Engineer: The target is a glyoxalase from Reichenbachiella: MVELRPEIPVATTRRSGEAERFQNGIIRPIVKLQHELVMALVAKEKTFELAVVHAPNKEEYRNRIGIWLQKRPKIKNQLLGVIVGMMTLEELSGYHLHYNEYNKRIIQILVTRIADTLYKVVV

The starting nanobody, numbered sequentially, is: QVQLQESGGGLVQAGGSLRLSCAASGSISDMFLAGWYRQAPGKQREFVAISGNFGTYYAGSVKGRFTISRDNAKNTVYLQMNSLEPEDTAVYYCNVVTTTGGYWGQGTQVTVSA

Analyst: Every structure and outcome here is a computed prediction, with nothing measured experimentally.

Engineer: The starting nanobody is our template. Its G102, in CDR3, makes a backbone-to-backbone hydrogen bond with target T117. Tell me what G102A does to affinity.

Analyst: Leaves predicted affinity about the same. Alanine gives up that bond and touches target K120, perhaps an even trade. The template stays.

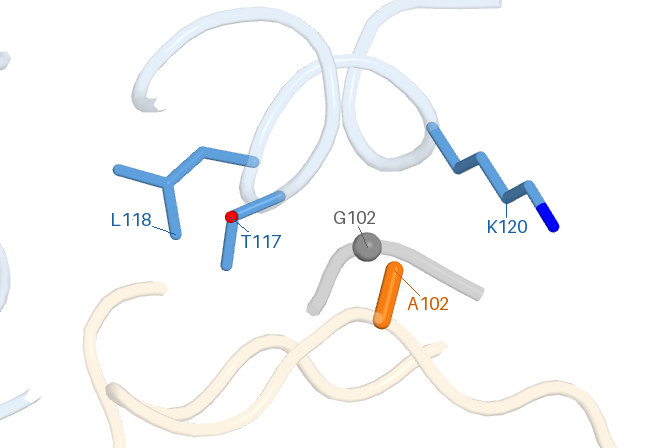
G102A near target T117, L118 and K120, with the old side chain gray, the new one orange and target residues blue. In every panel, a dashed line is a polar contact in that particular model; the text follows the consensus of the predictions, so the two can differ.

Engineer: Binder T99, also in CDR3, rests against target M39 and hydrogen-bonds through its backbone to H35. True or false: T99N would cost some binding.

Analyst: True, predicted binding falls sharply, and no reliable placement emerges. Asparagine is more polar and lacks threonine's methyl group, which probably suits the methionine poorly.

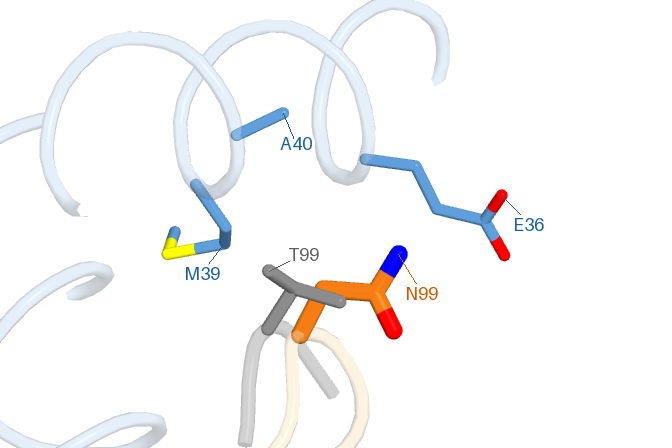
T99N with target E36, M39 and A40.

Engineer: Take that same threonine, beside target H35 and M39. How would you characterise the impact of T99I on the bound state?

Analyst: The modelled bound state is stabilised. Isoleucine keeps both contacts and adds target E36, though binder Y57 loses touch with target L50. It is branched like threonine but wholly nonpolar, so it likely covers this stretch of helix better. T99I enters the template.

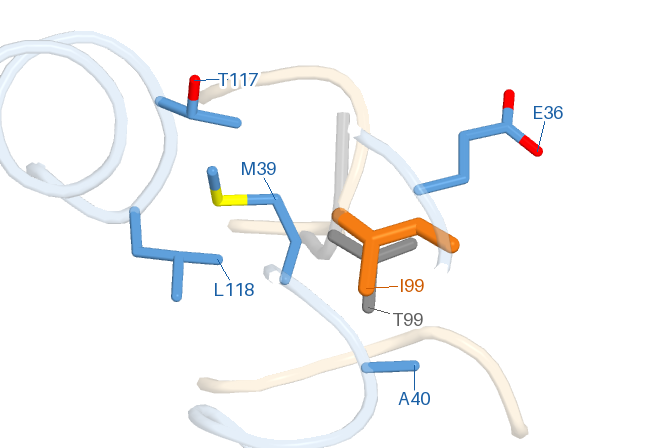
T99I with target E36, M39, A40, T117 and L118.

Engineer: In CDR1, the template's F32 sits against target A43, F48, E49 and L118. What does F32L do to affinity?

Analyst: Lowers it greatly, by prediction. Leucine reaches only A43. Binder L33 also loses target E49, and binder N53 loses its hydrogen bond to the backbone of target A43. Being hydrophobic seems insufficient without the ring's breadth.

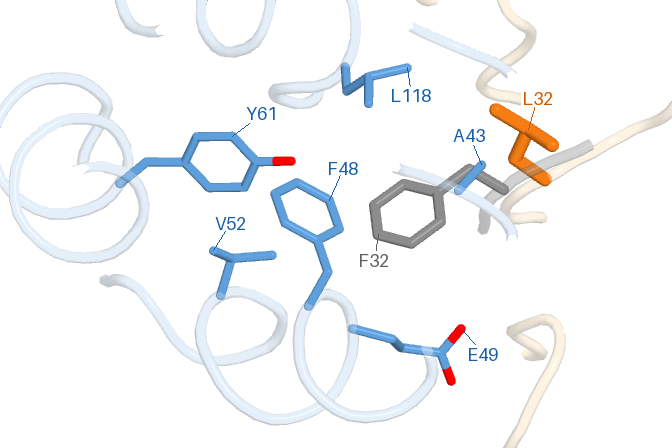
F32L with target A43, F48, E49, V52, Y61 and L118.

Engineer: The backbone of binder G55, in CDR2, hydrogen-bonds to target E49. True or false: G55N would weaken binding.

Analyst: False; predicted binding is roughly retained. The backbone bond survives, although binder L33 slips off E49. Asparagine tolerates many of glycine's backbone shapes, which may explain it. The template keeps glycine.

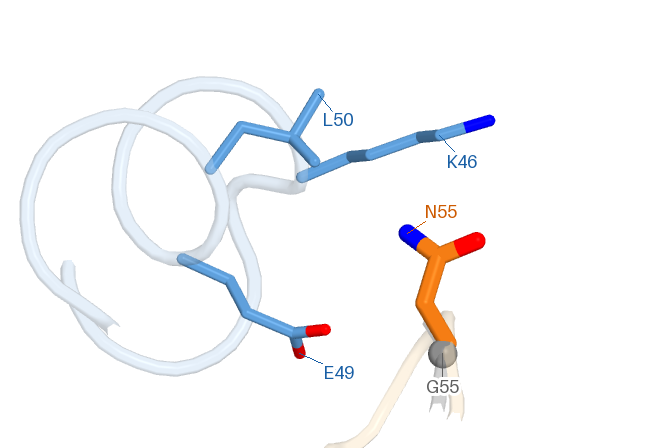
G55N with target K46, E49 and L50.

Engineer: Binder N95, at the base of CDR3, only grazes target K120. How does N95E affect the bound state?

Analyst: It is destabilised in the prediction. Glutamate forms a salt bridge with K120, and framework Y37 and F47 gain target V121 and V122, respectively. But binder F32 and L33 lose target E49, and binder I50 loses target V53. The new pairing seems to come at the expense of the central fit.

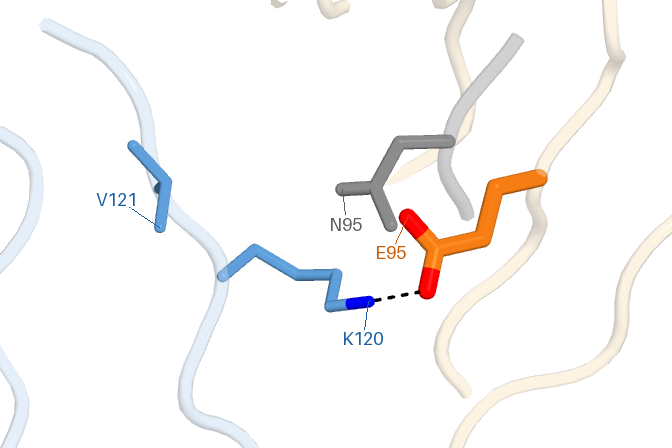
N95E with target K120 and V121.

Engineer: And with N95R replacing that light touch on target K120, what happens to affinity?

Analyst: Predicted affinity drops a long way. Arginine hydrogen-bonds to the backbone of target Y119, but binder F32 and L33 again lose target E49, and binder V97 loses K120. Longer residues of either charge appear disruptive here, and repulsion from the lysine may make arginine worse.

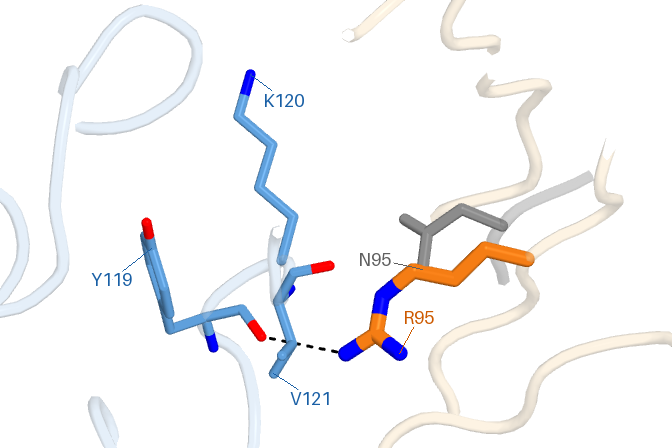
N95R with target Y119, K120 and V121.

Engineer: Binder V97, in CDR3, leans on target L118 and K120. True or false: V97Q would give up some binding.

Analyst: True, and the predicted loss is large. Glutamine still touches L118 and hydrogen-bonds to its backbone, but leaves K120. Binder I99 loses target H35 and E36, and binder N53 loses target A43. The longer side chain probably displaces its neighbours.

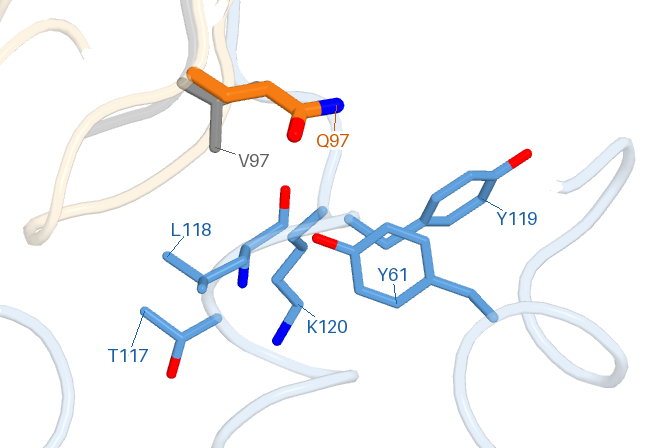
V97Q with target Y61, T117, L118, Y119 and K120.

Engineer: Binder I50, in CDR2, contacts target V53. How would you characterise the bound state with I50F?

Analyst: Strongly destabilised in the model, with no dependable arrangement of the pair. That leaves no contacts to interpret, though a rigid ring may be too bulky beside the valine.

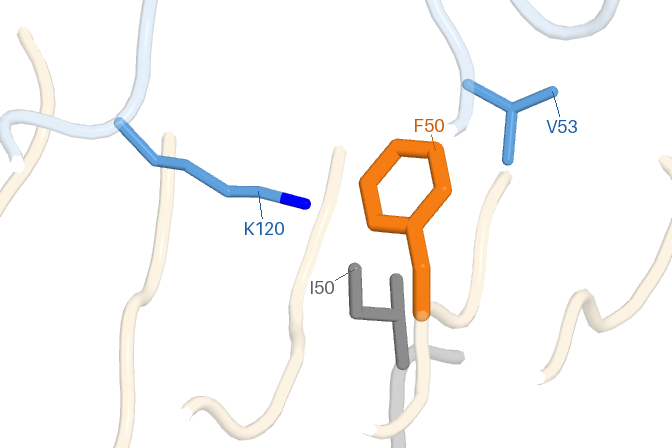
I50F with target V53 and K120.

Engineer: In the same loop, binder F54 lies across target K44, E45, K46 and E49, its backbone bonded to E49. Tell me what F54R does to affinity.

Analyst: Lowers predicted affinity steeply, and the binder finds no convincing position. Despite the nearby glutamates, this patch may want a flat ring against the carbon portions of its side chains. Arginine also brings positive charge near two lysines.

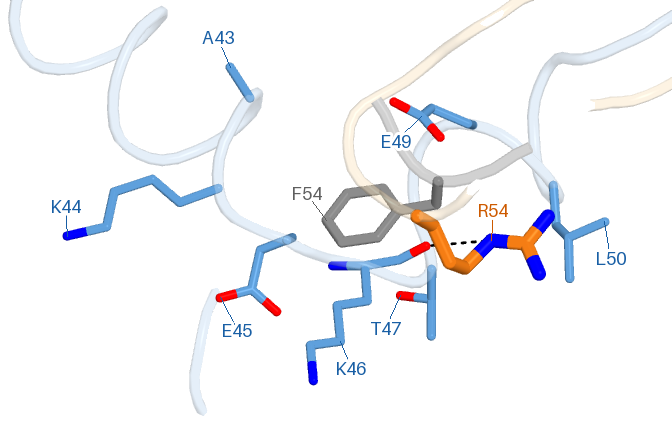
F54R with target A43, K44, E45, K46, T47, E49 and L50.

Engineer: In the current template, G102 just brushes target T117 and Y119. True or false: G102I would cost binding.

Analyst: True, a great deal of predicted binding is lost. Isoleucine presses against both, and the framework gains contacts with target V121, V122 and V123. Meanwhile binder F32 and L33 lose target E49, and binder I50 loses target V53. This resembles N95E, and suggests that bulk beyond alanine tilts the binder off its main site.

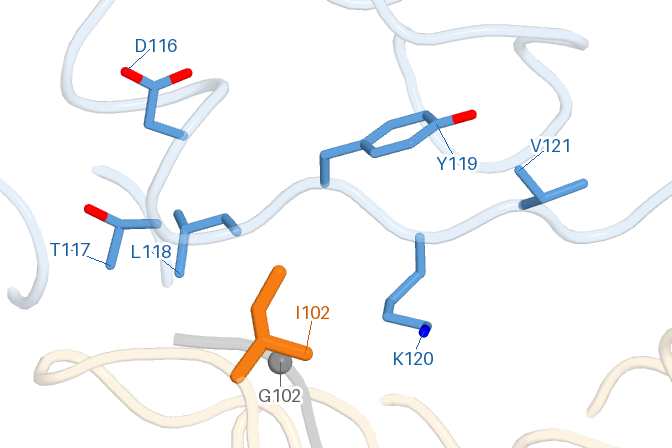
G102I with target D116, T117, L118, Y119, K120 and V121.

Engineer: Back to binder F32, against target A43, F48, E49 and L118. What is the impact of F32D on the bound state?

Analyst: The computed bound state is heavily destabilised, and its geometry is uncertain. Aspartate would put a negative charge in a largely nonpolar site next to E49, which is probably costly.

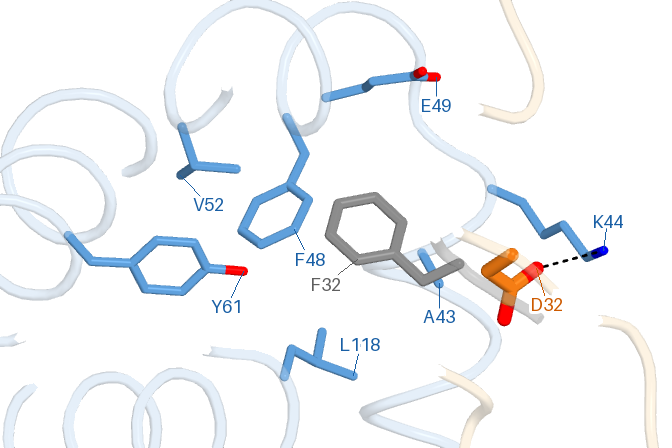
F32D with target A43, K44, F48, E49, V52, Y61 and L118.

Engineer: F32N puts a neutral amide in place of the ring touching those four target residues. What does it do to affinity?

Analyst: Predicted affinity plunges, again without a trustworthy complex. So charge alone cannot explain the aspartate result. All three replacements are smaller and non-aromatic, which points to the ring itself.

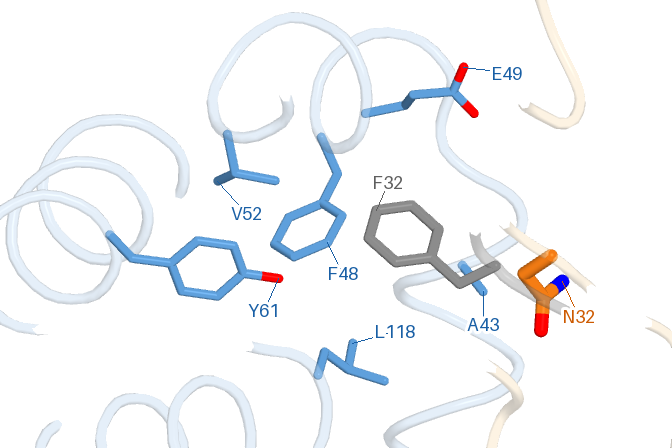
F32N with target A43, F48, E49, V52, Y61 and L118.

Engineer: Binder Y57, in CDR2, hydrogen-bonds to target E49 and lies against it, V53 and H54. True or false: Y57E would reduce binding.

Analyst: True, severely in the prediction, which settles on no clear binding mode. Glutamate likely sacrifices the ring's packing while replacing a hydrogen-bond donor with a charge that repels E49.

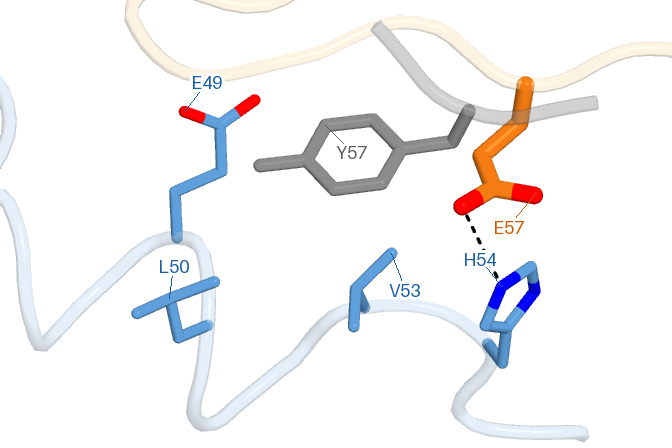
Y57E with target E49, L50, V53 and H54.

Engineer: Return to binder F54, spanning target K44, E45, K46 and E49. How would you characterise the impact of F54W?

Analyst: The predicted bound state is essentially unaltered. Tryptophan keeps K46 and E49, including the backbone bond, drops E45, and hydrogen-bonds to the backbone of K44. Set beside arginine, this suggests an aromatic face is what matters. The template keeps phenylalanine.

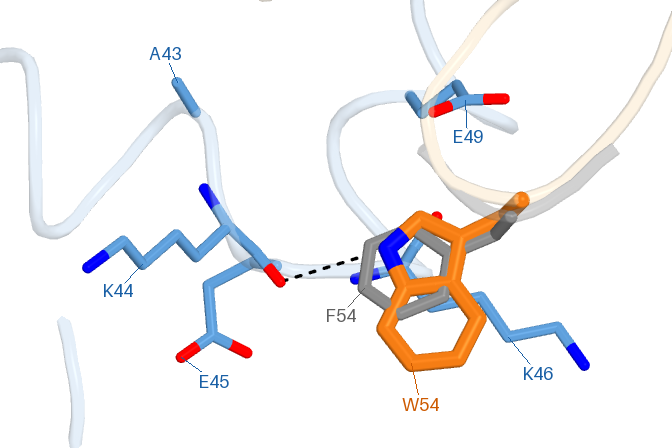
F54W with target A43, K44, E45, K46 and E49.

Engineer: The template's I99 touches target E36 and M39, with its backbone bonded to H35. Tell me what I99P does to affinity.

Analyst: Cuts predicted affinity drastically, leaving no credible docking. Proline has no backbone NH to donate and restricts the loop's shape, either of which could break the link to H35.

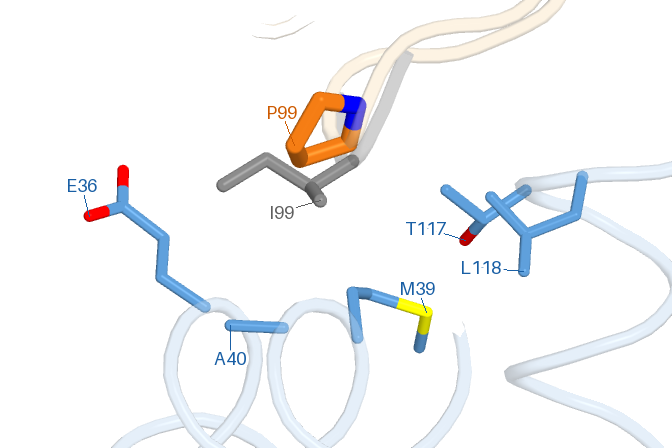
I99P with target E36, M39, A40, T117 and L118.

Engineer: Binder L33, in CDR1, nestles against target E49 and V53. True or false: L33E would cost binding.

Analyst: True, the predicted cost is heavy. Glutamate leaves both for a salt bridge with target K120. Binder F32 loses target E49 and picks up M39 and V42, while binder I50 loses target V53 and binder V97 loses K120. The charge probably shuns E49 and drags the interface out of register.

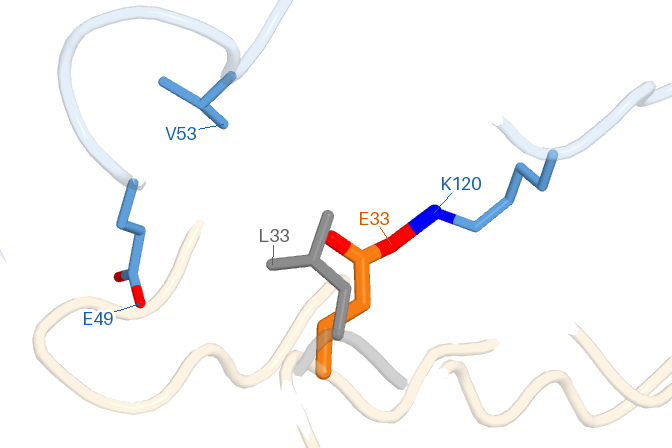
L33E with target E49, V53 and K120.

Engineer: Consider binder V97 again, on target L118 and K120. How does V97Y affect the bound state?

Analyst: It is greatly destabilised in the model. Tyrosine keeps L118 but not K120, and binder Y57 swaps target H54 for L50. Those modest shifts hardly explain so large a drop, though both tyrosine and glutamine suggest that space is tight.

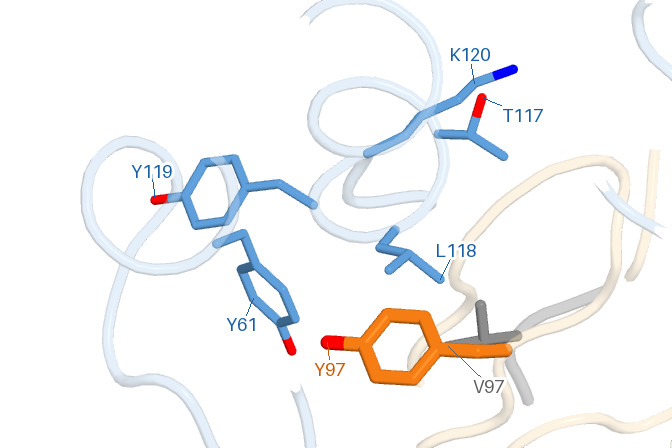
V97Y with target Y61, T117, L118, Y119 and K120.

Engineer: Binder T100, in CDR3, makes only glancing contact with target E36 and T117. Tell me what T100R does to affinity.

Analyst: Raises predicted affinity. Arginine forms a salt bridge with E36, and no contacts are lost elsewhere. Unlike the bridges to target K120, this one is apparently within reach without shifting the binder. T100R joins the template.

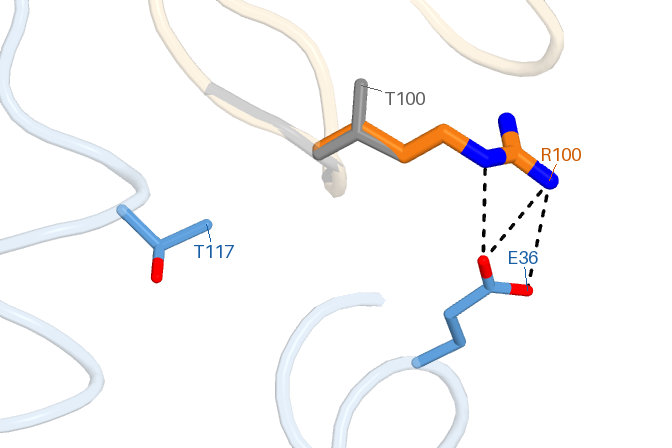
T100R with target E36 and T117.

Engineer: Which design comes out best overall?

Analyst: The one carrying T99I+T100R. It is predicted to bind far better than the starting nanobody, with moderate confidence in the modelled interface. Its sequence is: QVQLQESGGGLVQAGGSLRLSCAASGSISDMFLAGWYRQAPGKQREFVAISGNFGTYYAGSVKGRFTISRDNAKNTVYLQMNSLEPEDTAVYYCNVVTIRGGYWGQGTQVTVSA

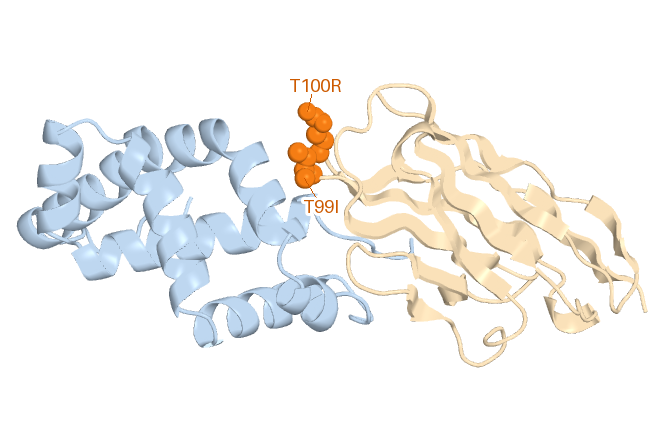
The whole final complex, with the target pale blue, the binder pale orange and the changed side chains as orange spheres.

Engineer: What does this target want from a binder?

Analyst: The predictions favor a centre built on three binder aromatics. F32 covers target A43, F48, E49, V52 and L118. Phenylalanine or tryptophan at binder position 54 lies over the patch around target K46. Binder Y57 hydrogen-bonds to target E49, which is also held by the backbone of binder residues 53 to 55.

Around that centre, they favor aliphatic binder residues: L33 and I50 against target V53, V97 against target L118 and K120, and I99 against target M39, with its backbone free to bond to H35. Arginine at binder position 100 adds a charge pair with target E36. Binder position 95 does best as asparagine, and 102 as glycine or alanine.

They disfavor shrinking F32, placing acids near target E49, adding bulk at binder positions 50, 95, 97 or 102, and putting asparagine or proline at 99. New contacts with the target's tail, salt bridges to K120 included, are not predicted to make up for loosening the grip on target E49 and V53.